A leucine set between two lysines stood out on the N-terminal helical stretch of the target, a bacterial phospholipase D-like domain-containing protein. The starting design, an 80-residue minibinder, laid two helices along that stretch and surrounded the leucine with hydrophobic side chains. Every structure and binding effect described here was calculated, and none was measured.

Target sequence: MESTSKDTEKLKENKERIEEIFEIFKPEESKNKYIFYKGQIYDAFKLLVELIKDAKDKIVLVDNYIDIETLNILCKKNINVEVIIFGSNKLKLSKIDINKFNKQYPKLELRLTDDFHDRFLVIDDEIVYHIGASVKDAGRKTFAISKWEDKDIIDTLINKLK

Starting binder sequence: SELEAVLAKLGRLYETFSEILAVFKQVLYEGIPFEDRSEERQAHIRLQHRRFREADAELERVLAELDAVMKRRREAARRQ

Computed backbone of the complex, before any changes:
């Protein structure tokens, strides 16, 4: 009886996870409105780590609210992949934190800017993900990731980040 | 395509979970202690729990396969 009740709750959860995946692959009217996410089936941390591990050369993170937890995710990158963070002077990372990171996981550079009000993850100067919550908050809040599909907008953003 | 194959597997798992859920809802509604049920009913309930454990494990494997497919698609998009 208790085992059946617990399995029933997990079973309902599994069905909801599958339903969410089918919603992701449902076509929309505009390609720029596609939302790419893993939902409740995978926590957002695992998704972000997988995206970071896909980088062969370069990761650019645009996020004004970066701290040490962000570095804990970024350290999962492949060896010698370059990391550039664009953020405001409101970042909670010190030069000491960056130097400690770089001794073990070269090469991270921080660039201060107020030019951006949204969050982006850019992989290998090719792929742009728009992120609905700060990377440090992944799995703690409602979280969405949208892969951009419009090449002109992608190229515009990537050029702005050079 | 690889993506269509994975989504088809998820569709079959969804149907399996729906079948098992219908049985579990009936079992819970009946409210009969497991030991008081007939041997045939006990065996059916045990079978559904086994089916659930196997489907739950298969779901995790299929989700890992989905991640691999999406990873390969991201790599292919980078080459273009």
């Amino acid at each position: 009886m208790e085992s059946t009740s617990k399995d029933t709750e997990k079973l309902k959860e599994n069905k909801e996870r599958i339903e969410e995946i089918f919603e992701i692959f449902k076509p929309e009217e505009s390609k720029n409105k596609y939302i790419f996410y893993k939902g409740q089936i995978y926590d957002a941390f695992k998704l972000l780590v997988e995206l970071i591990k896909d980088a062969k050369d370069k990761i650019v993170l645009v996020d004004n609210y970066i701290d040490i937890e962000t570095l804990n995710i970024l350290c999962k990158k492949n060896i010698n992949v370059e990391v550039i963070i664009f953020g405001s002077n409101k970042l909670k990372l010190s030069k000491i934190d960056i130097n400690k990171f770089n001794k073990q996981y070269p090469k991270l550079e921080l660039r201060l800017t107020d030019d951006f009000h949204d969050r982006f993850l850019v992989i290998d100067d090719e792929i742009v993900y728009h992120i609905g919550a700060s990377v440090k908050d992944a799995g703690r809040k409602t979280f969405a990731i949208s892969k951009w599909e419009d090449k002109d907008i992608i190229d515009t953003l990537i050029n702005k980040l050079k | 395509s690889e993506l269509e194959a994975v989504l088809a597997k998820l569709g079959r798992l969804y149907e399996t979970f729906s079948e098992i859920l219908a049985v579990f809802k009936q079992v819970l509604y009946e409210g009969i202690p497991f030991e008081d049920r007939s041997e045939e009913r006990q065996a059916h309930i045990r079978l559904q729990h086994r089916r659930f454990r196997e489907a739950d494990a298969e779901l995790e494997r299929v989700l890992a396969e989905l991640d691999a497919v999406m990873k390969r698609r991201r790599e292919a998009a980078r080459r273009q």

The leucine was target Leu11, enclosed by Phe17, Ile20, Leu21 and Phe24 from the binder's first helix and Phe52 from its second. The target's nonpolar surface continued through Ile18, Ile21, Phe22 and Phe25, while its Asp7, Lys10, Asn14 and Arg17 offered polar partners to the second helix. Each candidate was made from, and compared with, the running best, which at first was the starting design. All mutations were in the binder.

The first candidate, F17K/R78W, greatly reduced predicted binding. Binder Phe17 had rested against target Leu11, Asn14, Lys15 and Ile18, and Arg78, near the end of the second helix, against target Asp54. The variant could not be placed reliably on the target. Burying a positive charge between hydrophobic residues and beside a target lysine was a plausible cause, though the two mutations were not separated.

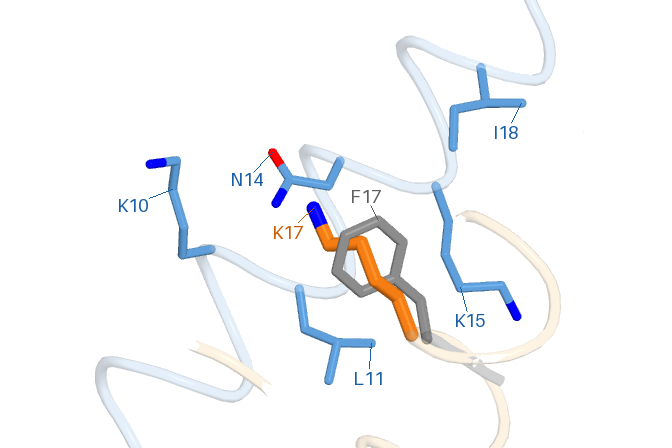
F17K is laid onto the earlier pose near target Leu11, Asn14, Lys15 and Ile18, with the old side chain gray, the new one orange and target residues blue. Here and below, any dashes link polar atoms that lie close in one sampled model; a bond that most other predictions lack is treated as absent in the text.

With R78K, predicted binding was essentially unchanged. Lysine kept the positive charge but not the contact with target Asp54, and the binder shifted position. That contact apparently contributed little.

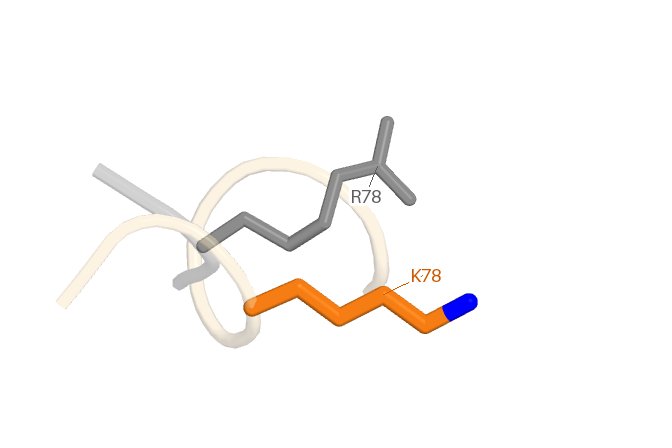
R78K is shown with the old binder laid onto the new pose and no target residue close enough to draw.

F17W/R78H was strongly disfavored by the calculation. No dependable pose emerged to show what replaced the contacts of binder Phe17 and Arg78. Tryptophan is aromatic like phenylalanine, but its larger ring may not have fitted between target Leu11 and Ile18. A contribution from the histidine could not be excluded.

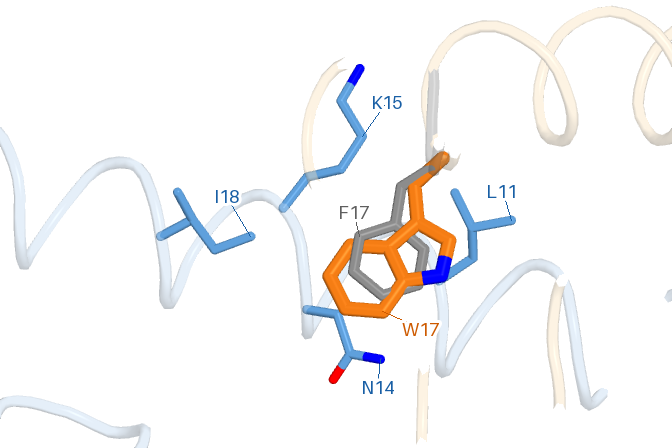
F17W is laid onto the earlier pose beside target Leu11, Asn14, Lys15 and Ile18.

For L7V/R78L, predicted binding was reduced, and the binder's placement was uncertain. Binder Leu7 had reached the rings of target Phe22 and Phe25, which a shorter, beta-branched valine might cover less well. Leucine at position 78 also removed the charge beside target Asp54, so neither mutation could be singled out.

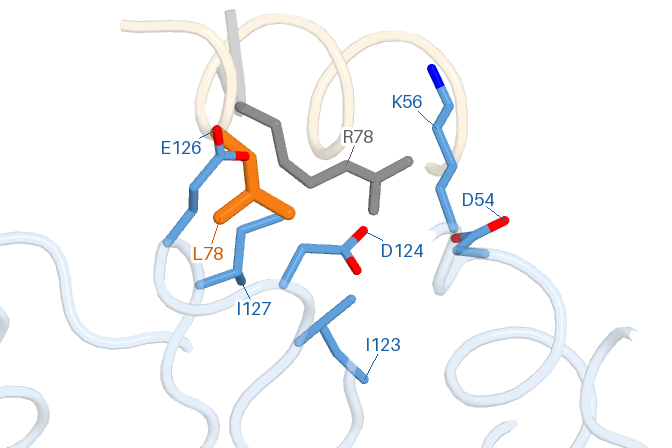
R78L is laid onto the earlier pose near target Asp54, Lys56, Asp124 and Glu126.

The pair F17M/I32Y left predicted binding about where it was. Although the pose moved, binder Met17 met the same target residues as phenylalanine had: Leu11, Asn14, Lys15 and Ile18. A flexible hydrophobic chain seemed able to stand in for the ring. In the binder's loop, Ile32 had only grazed target Met1, and tyrosine found no lasting partner.

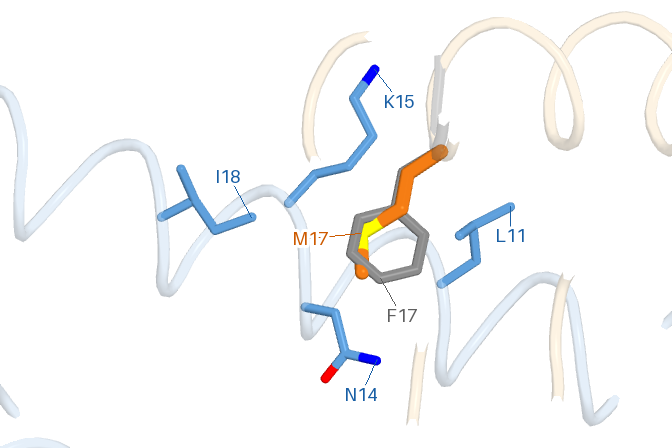
F17M is shown among target Leu11, Asn14, Lys15 and Ile18, with the old binder laid onto the new pose.

R78A made no appreciable difference to predicted binding. The pose shifted and the contact with target Asp54 disappeared. Since both lysine and alanine were tolerated, the arginine looked dispensable, which pointed suspicion toward positions 17 and 7 in the earlier disfavored pairs.

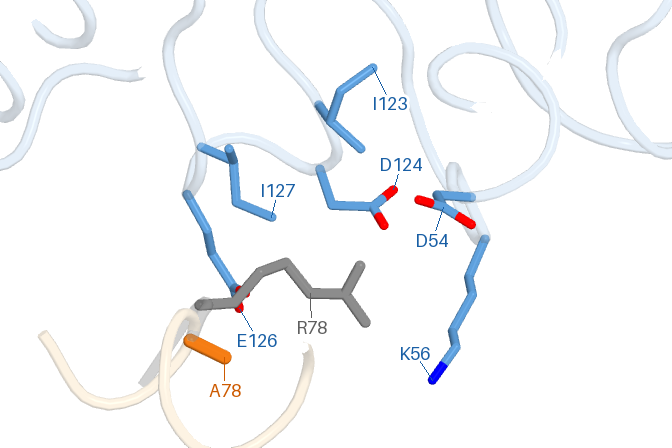
R78A is shown near target Asp54, Lys56, Asp124 and Glu126.

The calculation was indifferent to Q48N/L66Y. Binder position 48 made no regular contact with the target as either amide. Binder Leu66 had touched target Ile21, and in a shifted pose the tyrosine reached target Phe25 as well. There was evidently room for a ring, but the wider contact brought no net benefit in this pair.

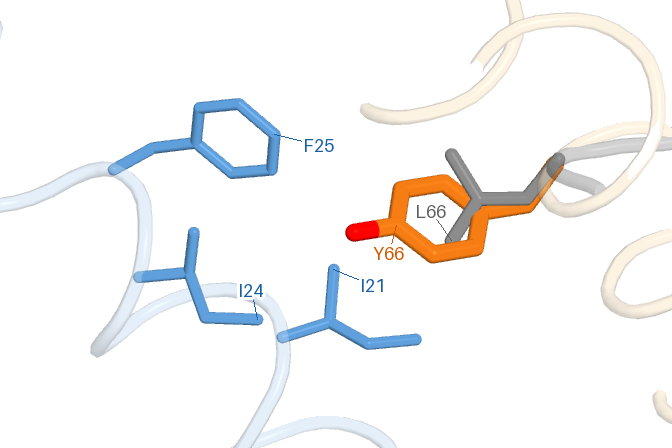
L66Y is shown near target Ile21, Ile24 and Phe25, with the old binder laid onto the new pose.

D56L sharply reduced predicted binding. Binder Asp56 had formed a salt bridge with target Lys10 and a hydrogen bond with target Asn14. Leucine could make neither, and the complex was no longer modelled with confidence. As a lone mutation, it was good evidence that this spot called for a polar partner.

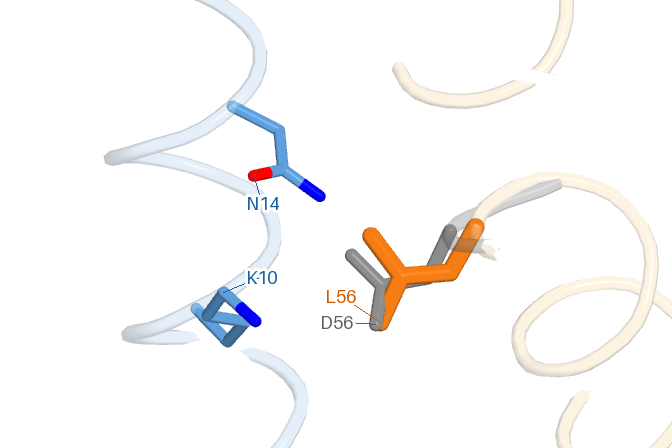
D56L is laid onto the earlier pose next to target Lys10 and Asn14.

F24Y/D56Q was disfavored by the calculation and yielded no trustworthy pose. Binder Phe24 had lain against target Thr4, Asp7 and Leu11, where an added hydroxyl might be hard to accommodate. Glutamine at position 56 could still form hydrogen bonds but lacked the charge to pair with target Lys10. Either or both could have been responsible.

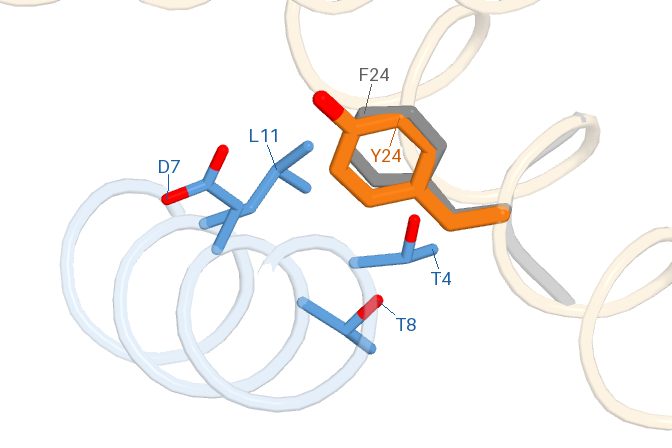
F24Y is laid onto the earlier pose beside target Thr4, Asp7, Thr8 and Leu11.

When F17M was tried alone, predicted binding held steady. In a shifted pose, methionine kept target Leu11, Asn14 and Lys15 but lost Ile18. Taken with the lysine and tryptophan variants, this suggested that binder position 17 needed a hydrophobic side chain of moderate size, not necessarily an aromatic one.

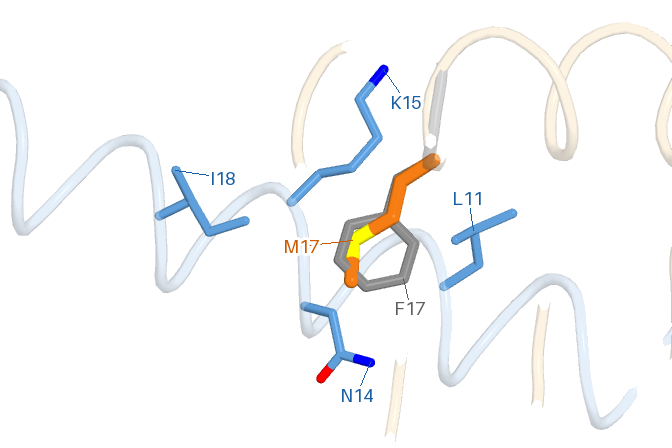
F17M is shown with target Leu11, Asn14, Lys15 and Ile18, the old binder laid onto the new pose.

A22P improved predicted binding and became the running best. Neither alanine nor proline at this position in the first helix touched the target consistently, but the pose changed and binder Val27 gained contact with target Thr4. Proline lacks a backbone amide hydrogen and often bends a helix, so it may have altered how the helix lay on the target. Its own contacts did not explain the gain.

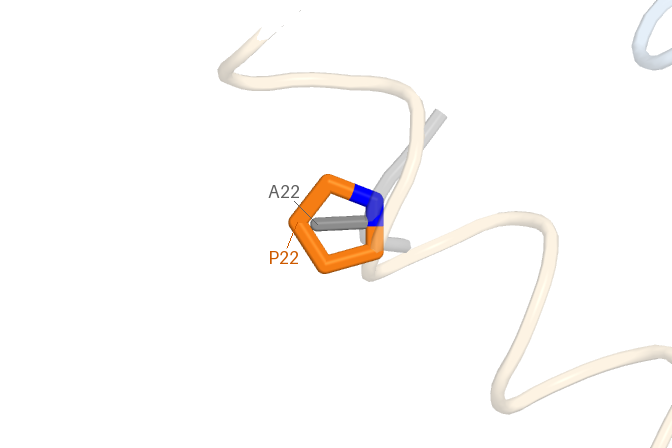
A22P is shown with the old binder laid onto the new pose and no target residue near enough to draw.

With S18W added to that design, predicted binding was reduced. Binder Ser18 had hydrogen-bonded to target Lys15, whereas tryptophan leaned against Lys15 and Thr142. Binder Tyr14 also gained target Phe22, and binder Leu21 gained target Lys15. In this setting, the extra packing apparently did not make up for losing the hydrogen bond or accommodating the large ring.

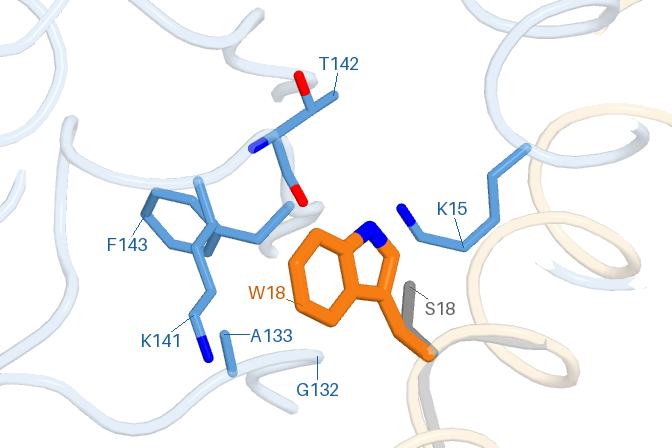
S18W is shown near target Lys15, Lys141, Thr142 and Phe143, with the old binder laid onto the new pose.

The calculation disfavored S18W/L63F. Binder Trp18 again gave up the serine's hydrogen bond, this time touching only target Lys15. On the second helix, Phe63 settled against target Arg17 and Ile21, which leucine had merely brushed, while binder Leu7 lost target Phe22. The fuller contact at position 63 did not rescue the tryptophan variant.

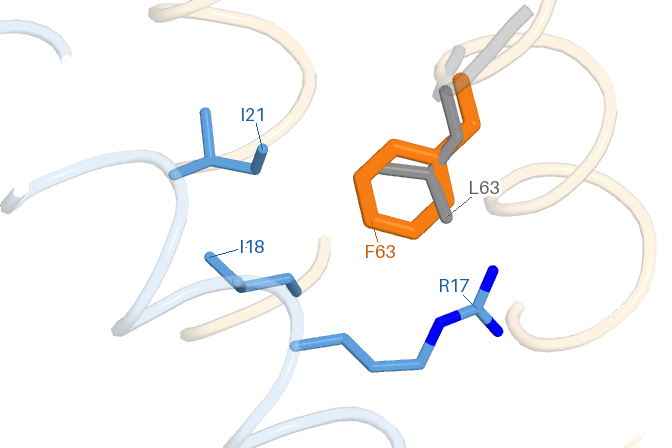
L63F is shown beside target Arg17, Ile18 and Ile21.

R12E/K25L greatly improved predicted binding and became the running best, with Pro22 retained. Binder Lys25 had scarcely reached target Lys12, a like charge. In the new pose, Leu25 lay against target Asp118 and Trp148, binder Pro22 met target Trp148 and Ile153, and binder Tyr14 reached target Ile35. The first helix had thus engaged a second surface, beyond the target's N-terminal helices.

A leucine against a tryptophan ring offered a natural explanation. Binder position 12 had no persistent target contact before or after, but reversing its charge could have helped near so many target lysines, and neither mutation was tested alone.

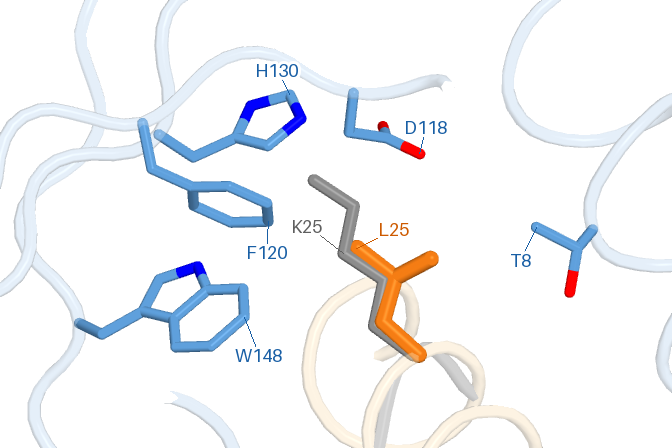
K25L is shown near target Asp118, Phe120, His130 and Trp148, with the old binder laid onto the new pose.

S18W/L63F, applied to this new background, was favored by the calculation and became the running best. In place of the serine's hydrogen bond, binder Trp18 now fitted against target Lys15, His130 and Ser146. Binder Phe63 again filled out the contact with target Arg17 and Ile21. Target Phe22 gained binder Tyr14 and lost binder Leu7, and binder Gln26 formed a hydrogen bond to target Asp152.

The same pair had been disfavored before R12E/K25L. The likeliest reading was that the repositioned helix gave the tryptophan a strand surface to lie on, although its share of the gain was not separated from that of Phe63.

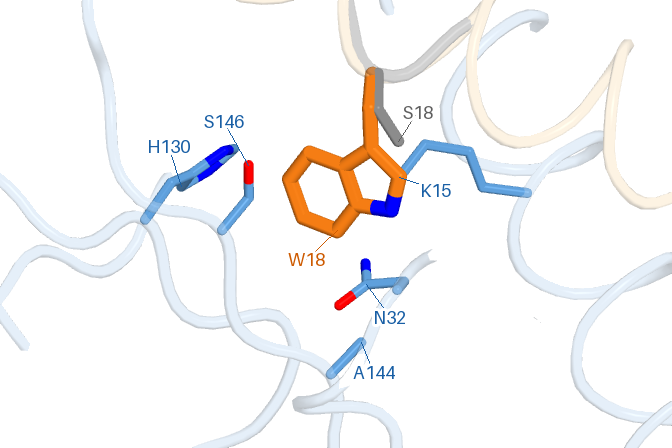
S18W is shown among target Lys15, Asn32, His130, Ala144 and Ser146.

After D67P, predicted binding was about the same, and the mutation was not kept. Neither residue at this second-helix position engaged the target steadily. The hydrogen bond from binder Gln26 to target Asp152 disappeared, which suggested that it was not essential.

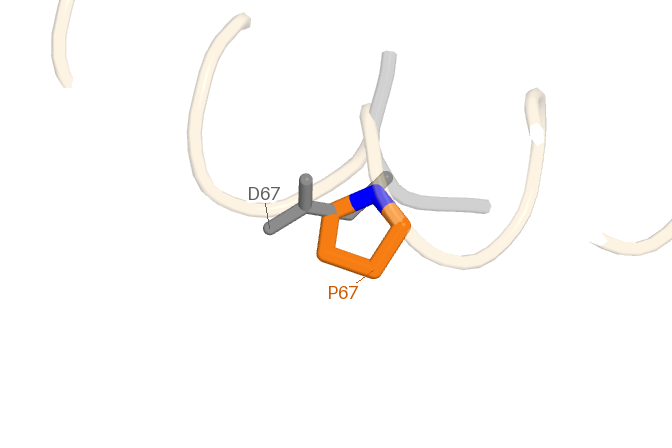
D67P is shown with no target residue close enough to draw.

I20E/L66M brought a large reduction in predicted binding. Binder Ile20 had helped enclose target Leu11, and glutamate lost that contact. Met66 only skimmed target Ile21 and Phe25, where leucine had sat firmly on Ile21. Elsewhere, the salt bridge from binder Asp56 to target Lys10 gave way to simple contact, binder Leu7 lost target Pro27, and binder Gln26 lost its bond to target Asp152. A charge in the hydrophobic cluster was the more plausible cause, but it was not isolated.

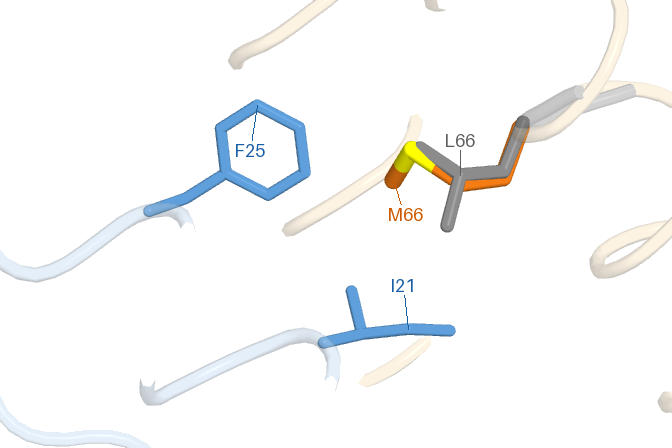
L66M is shown next to target Ile21 and Phe25.

P22L was heavily disfavored by the calculation. Binder Pro22 had touched target Trp148 and Ile153, and leucine kept only Trp148. Binder Leu7, Leu10 and Leu21 lost target Pro27, Phe22 and His130, respectively, and new contacts from binder Glu15 and Trp18 to target Lys33 did not compensate. Changes so widely spread, together with proline's earlier advantage over alanine, suggested that proline set the lie of the whole helix.

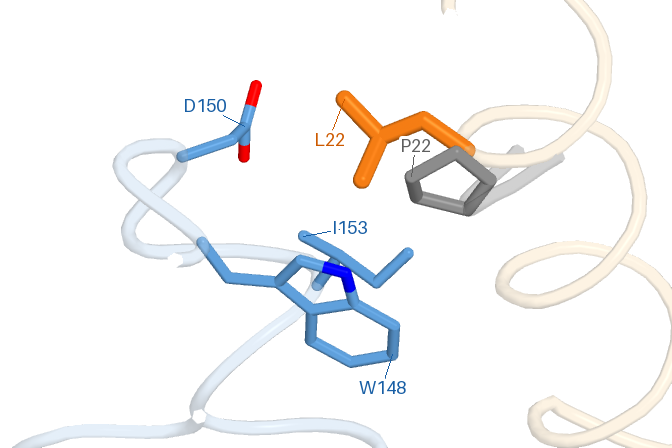
P22L is shown beside target Trp148, Asp150 and Ile153.

The best design overall carried R12E/S18W/A22P/K25L/L63F. Its predicted binding was greatly improved over the start, and its interface was modelled with confidence.

Final binder sequence: SELEAVLAKLGELYETFWEILPVFLQVLYEGIPFEDRSEERQAHIRLQHRRFREADAELERVFAELDAVMKRRREAARRQ

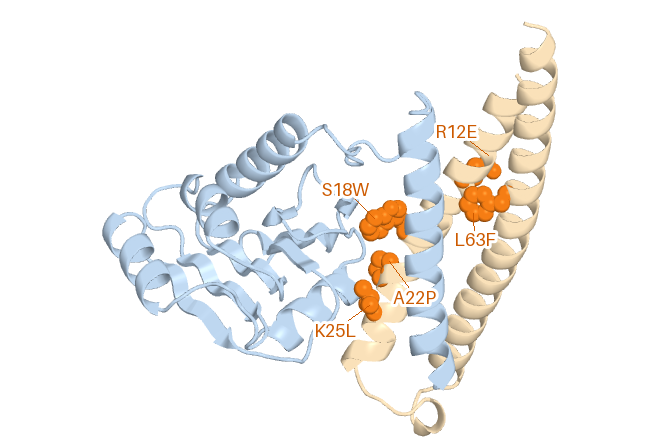
The final complex is shown with the target pale blue, the binder pale orange and the side chains that differ from the start as orange spheres.

For this target, the predictions favored hydrophobic cover over Leu11 and Ile18, centered on binder Phe17, Ile20, Leu21, Phe24 and Phe52, with methionine an acceptable substitute at position 17. In the model, binder Leu3, Leu7, Leu10, Phe63 and Leu66 extended that cover across target Ile21, Phe22 and Phe25. Along the polar edge, the calculation favored an aspartate at binder position 56, facing target Lys10 and Asn14. Modelled salt bridges from binder Arg53 to target Asp7 and from binder Glu60 to target Arg17 flanked it, though these were never tested by mutation.

The predictions also favored reaching the surface around target Trp148, using proline at binder position 22 and leucine at 25, the latter introduced together with Glu12. Only with that surface engaged was Trp18, accompanied by Phe63, favored, its ring lying against target His130 and Ser146. Binder positions 67 and 78 offered no gain with the residues tried. The clearest changes to avoid were leucine in place of Asp56 or Pro22. On the weaker evidence of paired mutations, the predictions also argued against charges at positions 17 and 20, an oversized ring at 17, a shorter side chain at 7 and tyrosine at 24.